The target is antibiotic biosynthesis monooxygenase from Propionibacteriales.

Target sequence: MEQPVHLWHVIVTVGGETQCSSKLHDALRALQAERPFIHSVRYDEGRAELQYWEEAEEMVDAASLALRLWNEHRDSAGLPAWKVVGLEVVEQETWQSRHVITPLSQANVTPRRF

Starting binder sequence: SLEEAAEKIADKFSEIAEQFGGDDPEMVDEEIEVFEDGVYVRLVFRDGDQDLSLKLDLSPEALERLQ

Co-folded model of the target and the binder:
Amino acid sequence: MEQPVHLWHVIVTVGGETQCSSKLHDALRALQAERPFIHSVRYDEGRAELQYWEEAEEMVDAASLALRLWNEHRDSAGLPAWKVVGLEVVEQETWQSRHVITPLSQANVTPRRF
Amino acid sequence: SLEEAAEKIADKFSEIAEQFGGDDPEMVDEEIEVFEDGVYVRLVFRDGDQDLSLKLDLSPEALERLQ
């Protein structure tokens, strides 16, 4: 109770062996349906970006949770055995200052190609 | 100082890299950029044949908390 939590905008990038685009789209859509907190998914045949908000006390906590996201949800959604290859964590205030001309709320959308 | 903040960020991300990449990640690149409303930090860690790129954007308030 004594320590505040913050919101962090997180982008997790995963990648690996080339996949069929339509099968990948279907699996990513299933992931997003099971985990609706993921508000954006972009992909191509070898890479995907997942974006979401994470509550955490510190940036390292948000980063640690993000590194496990793919492995924790991969099997249930039929996702490939890709690995995390990138991670971006942005504090809420910084993110909002960068998107001052773009609405902060985004509608959940189906996975989109890059 | 900015150097002290950069060292703290690198130390924190080394801890994260150990959680992700196993026993012995090595930092092979470090970039810090200051802009009007925050600090961008990009670190690249090598663990065997794989690289992990970590990127942070911090508000001035968050950076002060690391000091």
């Amino acid at each position: 109770m004594e320590q505040p939590v913050h919101l962090w905008h997180v982008i997790v990038t995963v990648g690996g062996e080339t996949q069929c685009s339509s099968k990948l789209h279907d699996a990513l859509r299933a992931l997003q349906a099971e985990r609706p907190f993921i508000h954006s998914v972009r992909y191509d045949e070898g890479r995907a970006e997942l974006q979401y908000w994470e509550e955490a006390e510190e940036m390292v906590d948000a980063a640690s949770l993000a590194l496990r996201l793919w492995n924790e949800h991969r099997d249930s959604a039929g996702l490939p055995a890709w690995k995390v290859v990138g991670l971006e964590v942005v504090e809420q205030e910084t993110w909002q200052s960068r998107h001052v001309i773009t609405p902060l709320s985004q509608a959940n959308v189906t996975p989109r190609r890059f | 100082s900015l150097e002290e903040a950069a060292e703290k960020i690198a130390d924190k991300f080394s801890e994260i890299a150990e959680q992700f990449g196993g026993d012995d990640p090595e930092m092979v690149d470090e970039e810090i950029e200051v802009f009007e409303d925050g600090v961008y930090v990009r670190l690249v860690f090598r663990d065997g044949d794989q690289d992990l790129s970590l990127k942070l954007d911090l508000s001035p308030e968050a950076l002060e908390r690391l000091q």

All structures and binding effects described here are predicted by computer, and none is measured in a laboratory.

## Candidate 1

What happens when the starting binder takes I16E in its first helix and L52V in its third strand?

Prediction: Predicted binding is reduced, and the starting design remains the current lead. Binder I16 touches target V60 and L67, while binder L52 rests against target L67, V84, V85 and G86. The candidate cannot be placed reliably, so its contacts are unknown. Either adding charge to this nonpolar patch or shortening the leucine could be responsible.

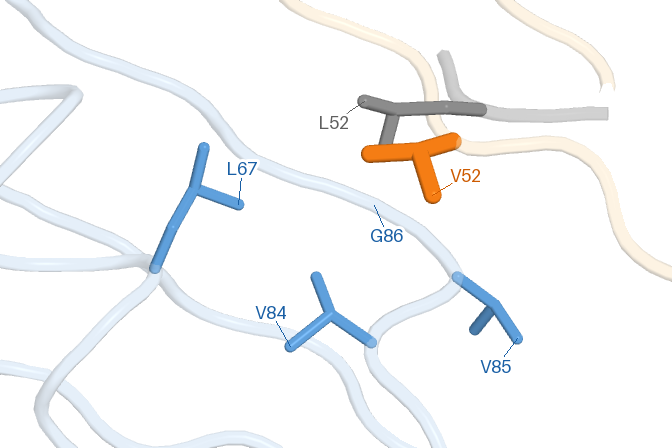
L52V beside target L67, V84, V85 and G86, with the old side chain gray, the new one orange and target residues blue. Dashes in these pictures mark polar contacts in a single prediction; some don't hold up in repeat predictions, and the text doesn't count them.

## Candidate 2

Does neutralizing a binder loop residue with D37N matter?

Prediction: Predicted binding is unchanged, and the mutation is dropped. Neither aspartate nor asparagine makes a lasting target contact here, which probably explains the indifference.

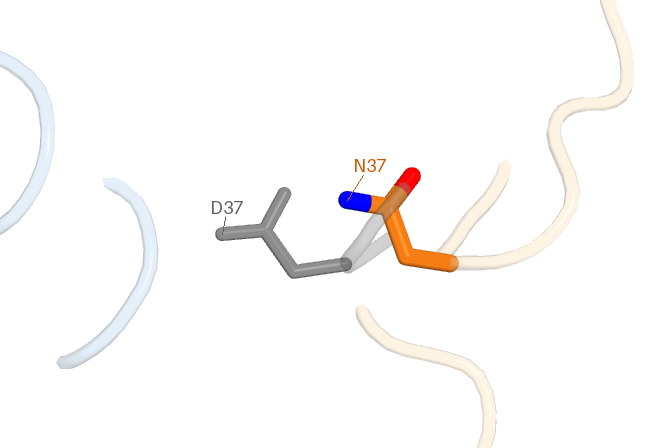
D37N, with the old binder overlaid on the new pose and no target residue near enough to draw.

## Candidate 3

How does I16L, in the binder's first helix, fare?

Prediction: It comes out level with the current lead, so I16 stays. Isoleucine touches target V60 and L67, whereas leucine meets target A63, S64 and L67. One nonpolar fit along the target helix seems as good as the other.

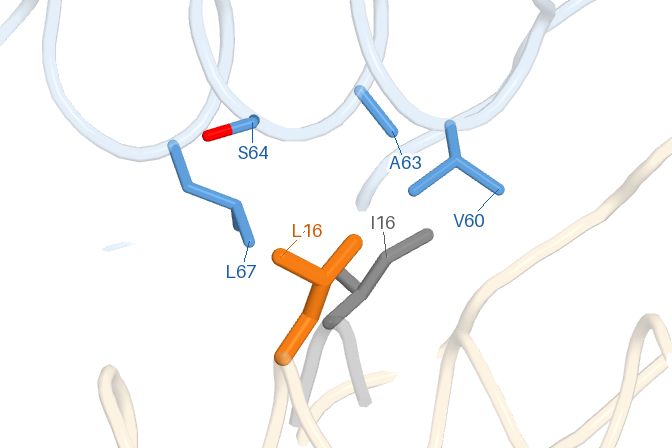
I16L with target V60, A63, S64 and L67.

## Candidate 4

What does removing an aromatic ring from the same binder helix with F20V do?

Prediction: Modelled binding is about the same, and F20 is retained. Phenylalanine reaches target L67 and V84, while valine keeps only L67. The ring's extra reach appears to add little.

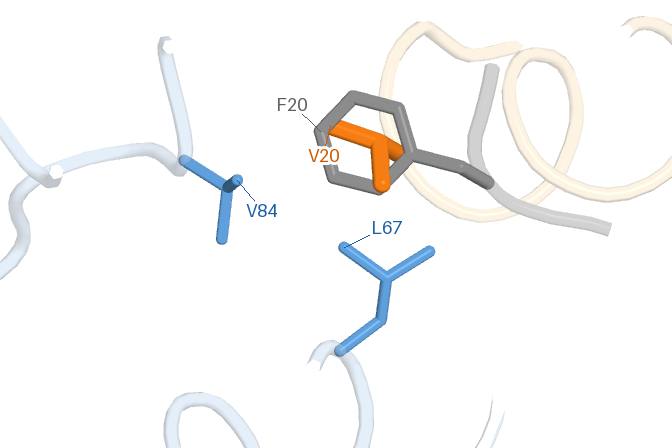
F20V with target L67 and V84.

## Candidate 5

What is the effect of Y40D, in the binder's second strand?

Prediction: The candidate is predicted to bind more tightly and becomes the current lead. Tyrosine has no consistent target partner, but aspartate forms a salt bridge with target R98. Another salt bridge appears between binder K55 and target E88. Better pairing of opposite charges is the likely source of the gain.

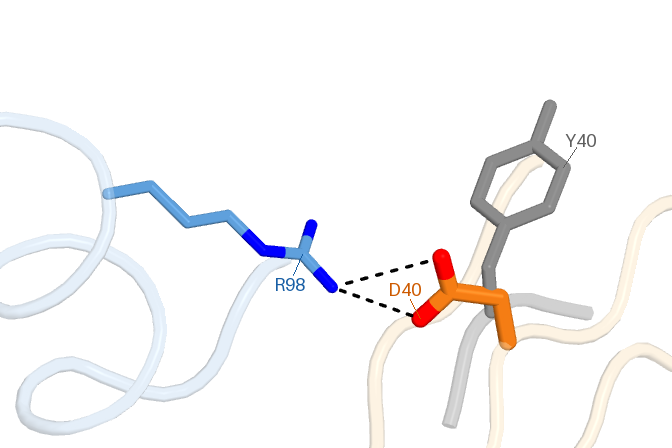
Y40D with target R98.

## Candidate 6

Does L66M, in the binder's second helix, change anything?

Prediction: Predicted binding holds steady, and L66 stays. Leucine leans against target M59, while the more flexible methionine makes no stable contact. That contact therefore looks dispensable.

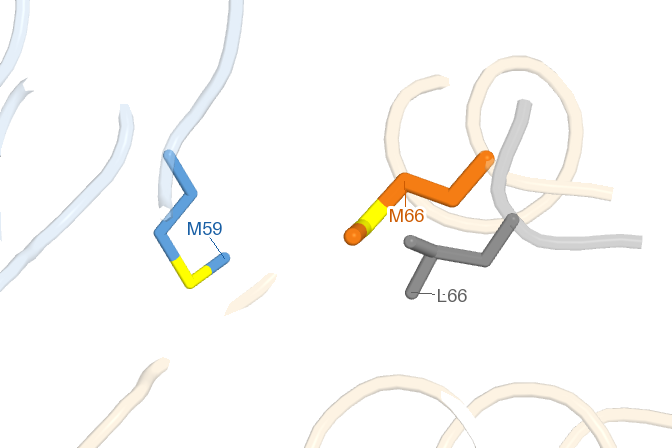
L66M with target M59.

## Candidate 7

How does the binder respond to L56Y in its third strand together with R65Q in its second helix?

Prediction: This is a poorer predicted binder, and both mutations are discarded. In the current lead, binder L56 nestles against target M59 and V89, and binder R65 touches target H6. No trustworthy arrangement emerges for the new complex. A bulky, hydroxyl-bearing ring may fit the leucine's nonpolar site badly, but its effect cannot be separated from the loss of arginine.

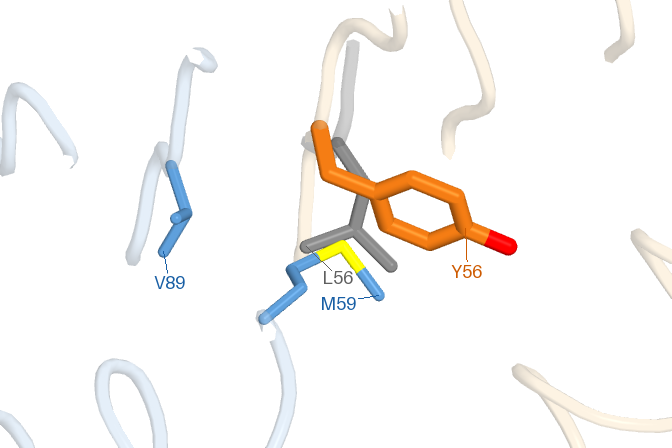
L56Y with target M59 and V89.

## Candidate 8

What about L56M alone, at the same strand position?

Prediction: Expected binding is unchanged, so L56 remains. Methionine preserves leucine's contact with target M59 but gives up target V89. A flexible nonpolar side chain of similar size seems acceptable here.

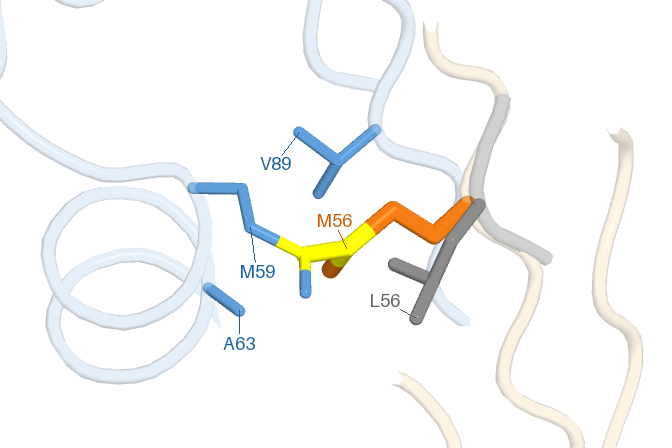
L56M with target M59, A63 and V89.

## Candidate 9

What follows from D57N, which removes a charge from the binder's third strand?

Prediction: The candidate ties with the current lead and is set aside. Aspartate forms a salt bridge with target R98 but lies near the negative target E88. Asparagine avoids that repulsion and hydrogen-bonds to R98 instead, keeping the backbone bond to target V89 and the contact with V90. The relief and the lost salt bridge may cancel.

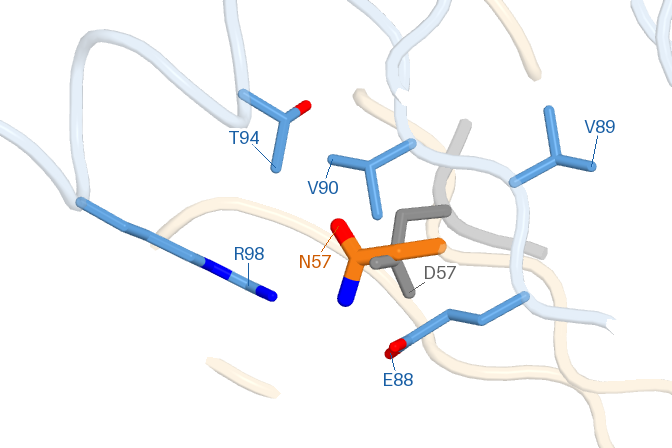
D57N with target E88, V89, V90, T94 and R98.

## Candidate 10

How do two smaller side chains fare, I16V in the binder's first helix and S59A in the loop after its third strand?

Prediction: Computed binding is much the same, and neither mutation is kept. Binder I16 touches target V60, S64 and L67 in the current lead, while valine reaches only L67. Alanine loses serine's hydrogen bonds to target E91 and merely grazes E91 and T94. The contacts do not explain why these losses are tolerated.

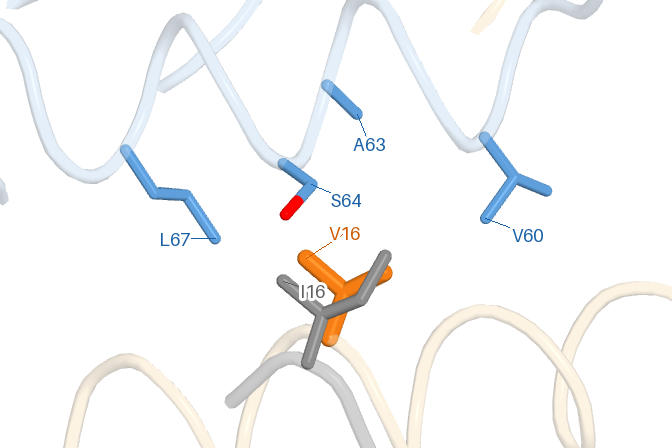
I16V with target V60, A63, S64 and L67.

## Candidate 11

Does moving a side-chain branch with L54I, in the binder's third strand, matter?

Prediction: Predicted binding is improved, and L54I is carried forward. Both residues sit against target L87, and binder I16 loses its contact with target L67, so the contacts offer no clear explanation. Isoleucine branches next to the backbone and generally favors strands, so it may steady the segment that pairs with the target's strand.

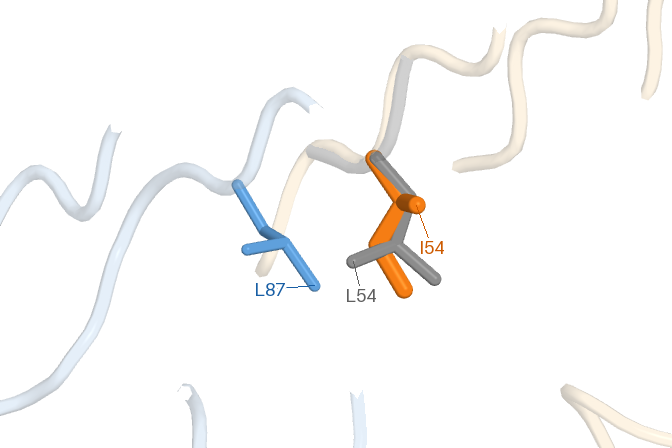
L54I with target L87.

## Candidate 12

What happens when that binder strand takes both S53V and D57V?

Prediction: The pair comes out ahead in the prediction and joins the current lead. Binder position 53 keeps its backbone hydrogen bonds to target V85 and L87. At position 57, valine retains the backbone bond to target V89 and the contact with V90, and adds T94. It sheds both the repulsion from target E88 and the salt bridge to R98, while binder R65 loses a hydrogen bond to target H6. Valine's strand preference and nonpolar surface may outweigh the losses, though this comparison cannot divide the credit.

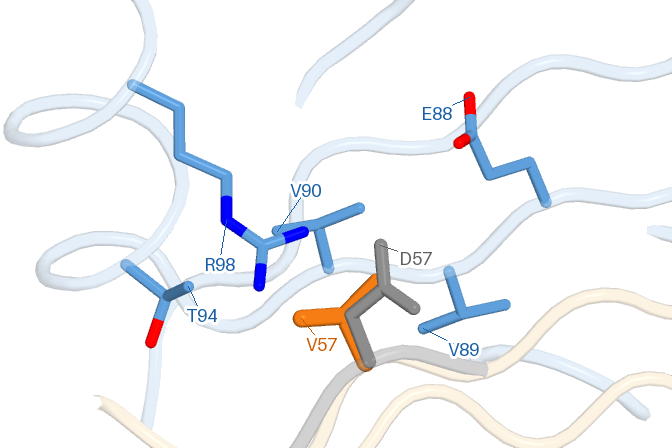
D57V with target E88, V89, V90, T94 and R98.

## Candidate 13

What does A62R, a long cationic side chain in the binder's second helix, do?

Prediction: It leaves predicted binding unchanged and is not adopted. Alanine only brushes target E91, whereas arginine forms a salt bridge with it, hydrogen-bonds to target H6 and touches W8. Binder D37 and V57 also gain backbone hydrogen bonds with target T94 and E91, respectively. However, binder K55 and R65 lose their salt bridges to target E88 and E91, which may offset the additions.

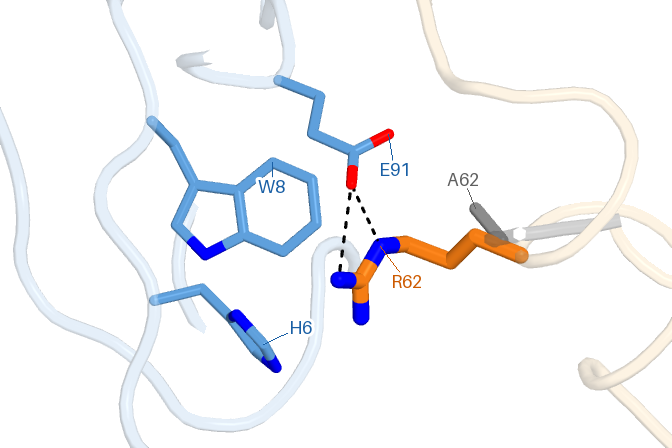
A62R with target H6, W8 and E91.

## Candidate 14

What comes of adding a hydroxyl with F13Y, in the binder's first helix?

Prediction: The mutation is predicted to improve binding and is kept. Tyrosine preserves the ring's contacts with target V60 and A63 and adds a hydrogen bond to the V60 backbone. Binder I16 also gains contact with target S64. The hydroxyl probably helps by anchoring the ring without sacrificing its nonpolar fit.

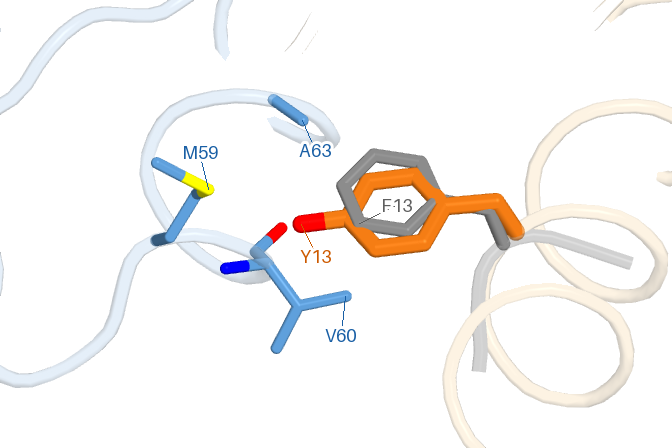
F13Y with target M59, V60 and A63.

## Candidate 15

How does the binder fare with E30L in its first strand and S59T in the loop after its third?

Prediction: It is a better predicted binder and takes over as the current lead. Neither residue at binder position 30 engages the target consistently. Threonine rests against target E91, replacing serine's hydrogen bond. These contacts do not explain the gain, and either mutation could be responsible.

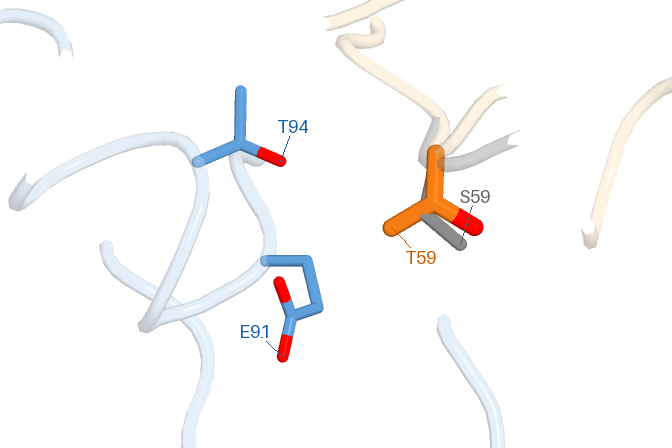
S59T with target E91 and T94.

## Candidate 16

What is the effect of V57S, which puts a small polar residue in the binder's third strand?

Prediction: The candidate is predicted to bind more weakly, so V57 stays. Serine keeps the backbone bond to target V89 and the contact with V90, but exchanges contact with T94 for a hydrogen bond to R98. Binder D37 loses its contact and salt bridge with target R98, although binder D37 and T59 gain hydrogen bonds to target S97 and E91, respectively. The new bonds apparently cannot replace that salt bridge and valine's nonpolar, strand-favoring shape.

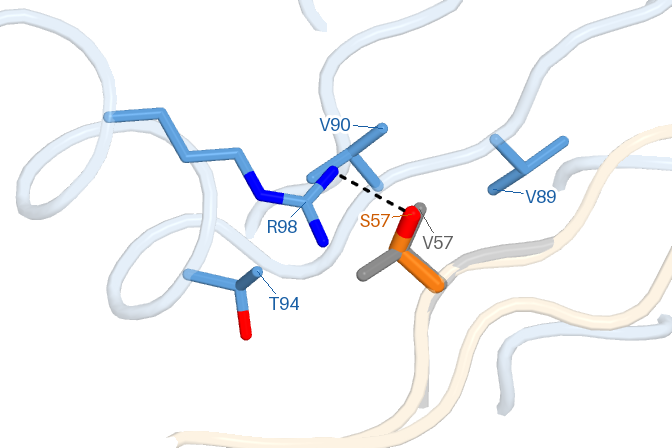
V57S with target V89, V90, T94 and R98.

## Candidate 17

Does swapping positive residues with K55R, in the same binder strand, make a difference?

Prediction: Modelled affinity is similar, and K55 is retained. Both residues form backbone hydrogen bonds with target L87 and V89 and a salt bridge with E88. Arginine also approaches the positive target R98, so it seems to offer nothing useful beyond what lysine provides.

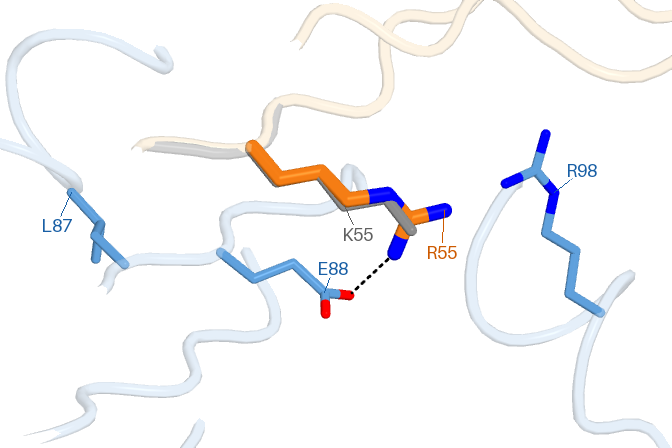
K55R with target L87, E88 and R98.

## Candidate 18

What happens when F20V in the binder's first helix is combined with the loop mutation D37L?

Prediction: The two designs come out even in the prediction, and the current lead stands. Valine again keeps target L67 and loses V84. Leucine gives up aspartate's salt bridge with target R98 and finds no regular partner, while binder I16 gains target A63. The lost contacts appear inessential, perhaps partly because binder D40 still pairs with target R98.

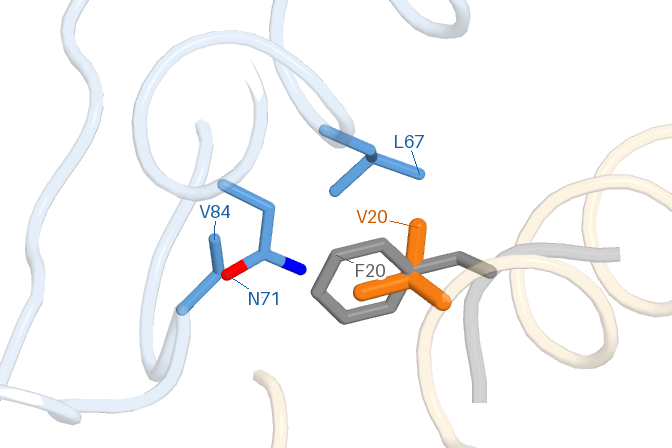
F20V with target L67, N71 and V84.

## Candidate 19

What does adding an acid to the binder's second strand with G38D do?

Prediction: Predicted binding is unchanged, and G38 stays. Glycine scarcely reaches target R98, whereas aspartate forms a salt bridge with it. Binder I16 and V57 gain contacts with target A63 and R98, respectively. However, binder D37 loses its hold on target R98, and binder K55 its salt bridge to target E88. Charge pairs seem to be rearranged with no net benefit.

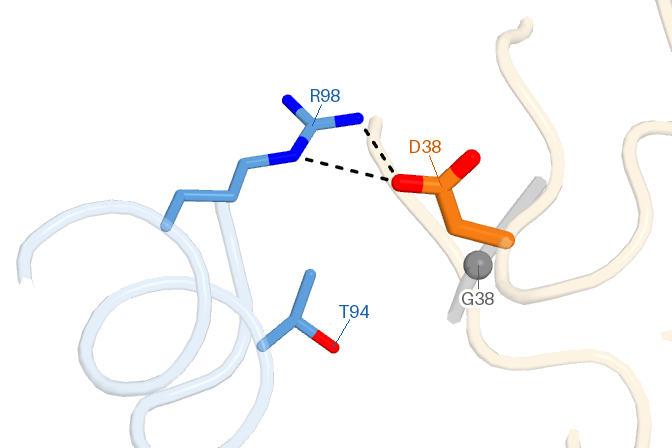
G38D with target T94 and R98.

## What the predictions favor

The best design is candidate 15, a far better predicted binder than the starting design. It carries F13Y, E30L, Y40D, S53V, L54I, D57V and S59T.

Final binder sequence: SLEEAAEKIADKYSEIAEQFGGDDPEMVDLEIEVFEDGVDVRLVFRDGDQDLVIKLVLTPEALERLQ

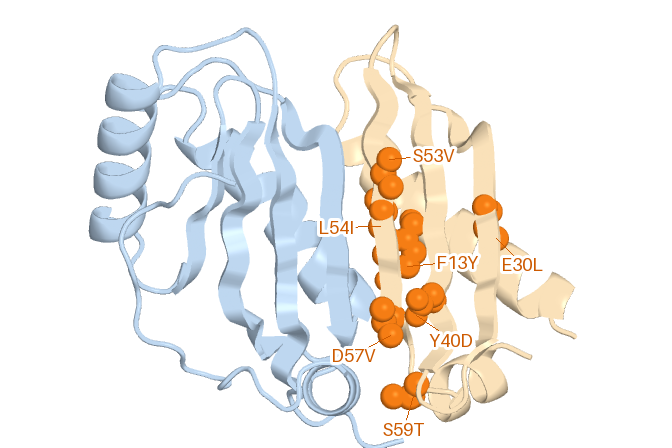
The final complex, with the target pale blue, the binder pale orange and side chains that differ from the start shown as orange spheres.

The modelled interface centers on the binder's third strand, where V53, K55 and V57 form backbone hydrogen bonds with target V85, L87 and V89. The predictions favor nonpolar side chains branched next to the backbone: isoleucine at binder position 54 and valine at 57. S53V, E30L and S59T appear only in paired mutations, so their individual value is unknown.

Binder L52, L56 and L58, together with Y13, I16 and F20, cover a nonpolar target surface that includes M59, V60, A63, L67 and V84. Tyrosine is favored at binder position 13, where it also bonds to the target backbone. Binder positions 16, 20 and 56 tolerate some nonpolar substitutions.

Among charged residues, the predictions favor an acid at binder position 40 facing target R98, and accept either lysine or arginine at binder position 55 facing target E88. New salt bridges from binder positions 38 and 62 displace others and bring no predicted gain. The predictions argue against serine at binder position 57 and, less certainly because each comes with a second mutation, against glutamate at 16, valine at 52, tyrosine at 56 and glutamine at 65.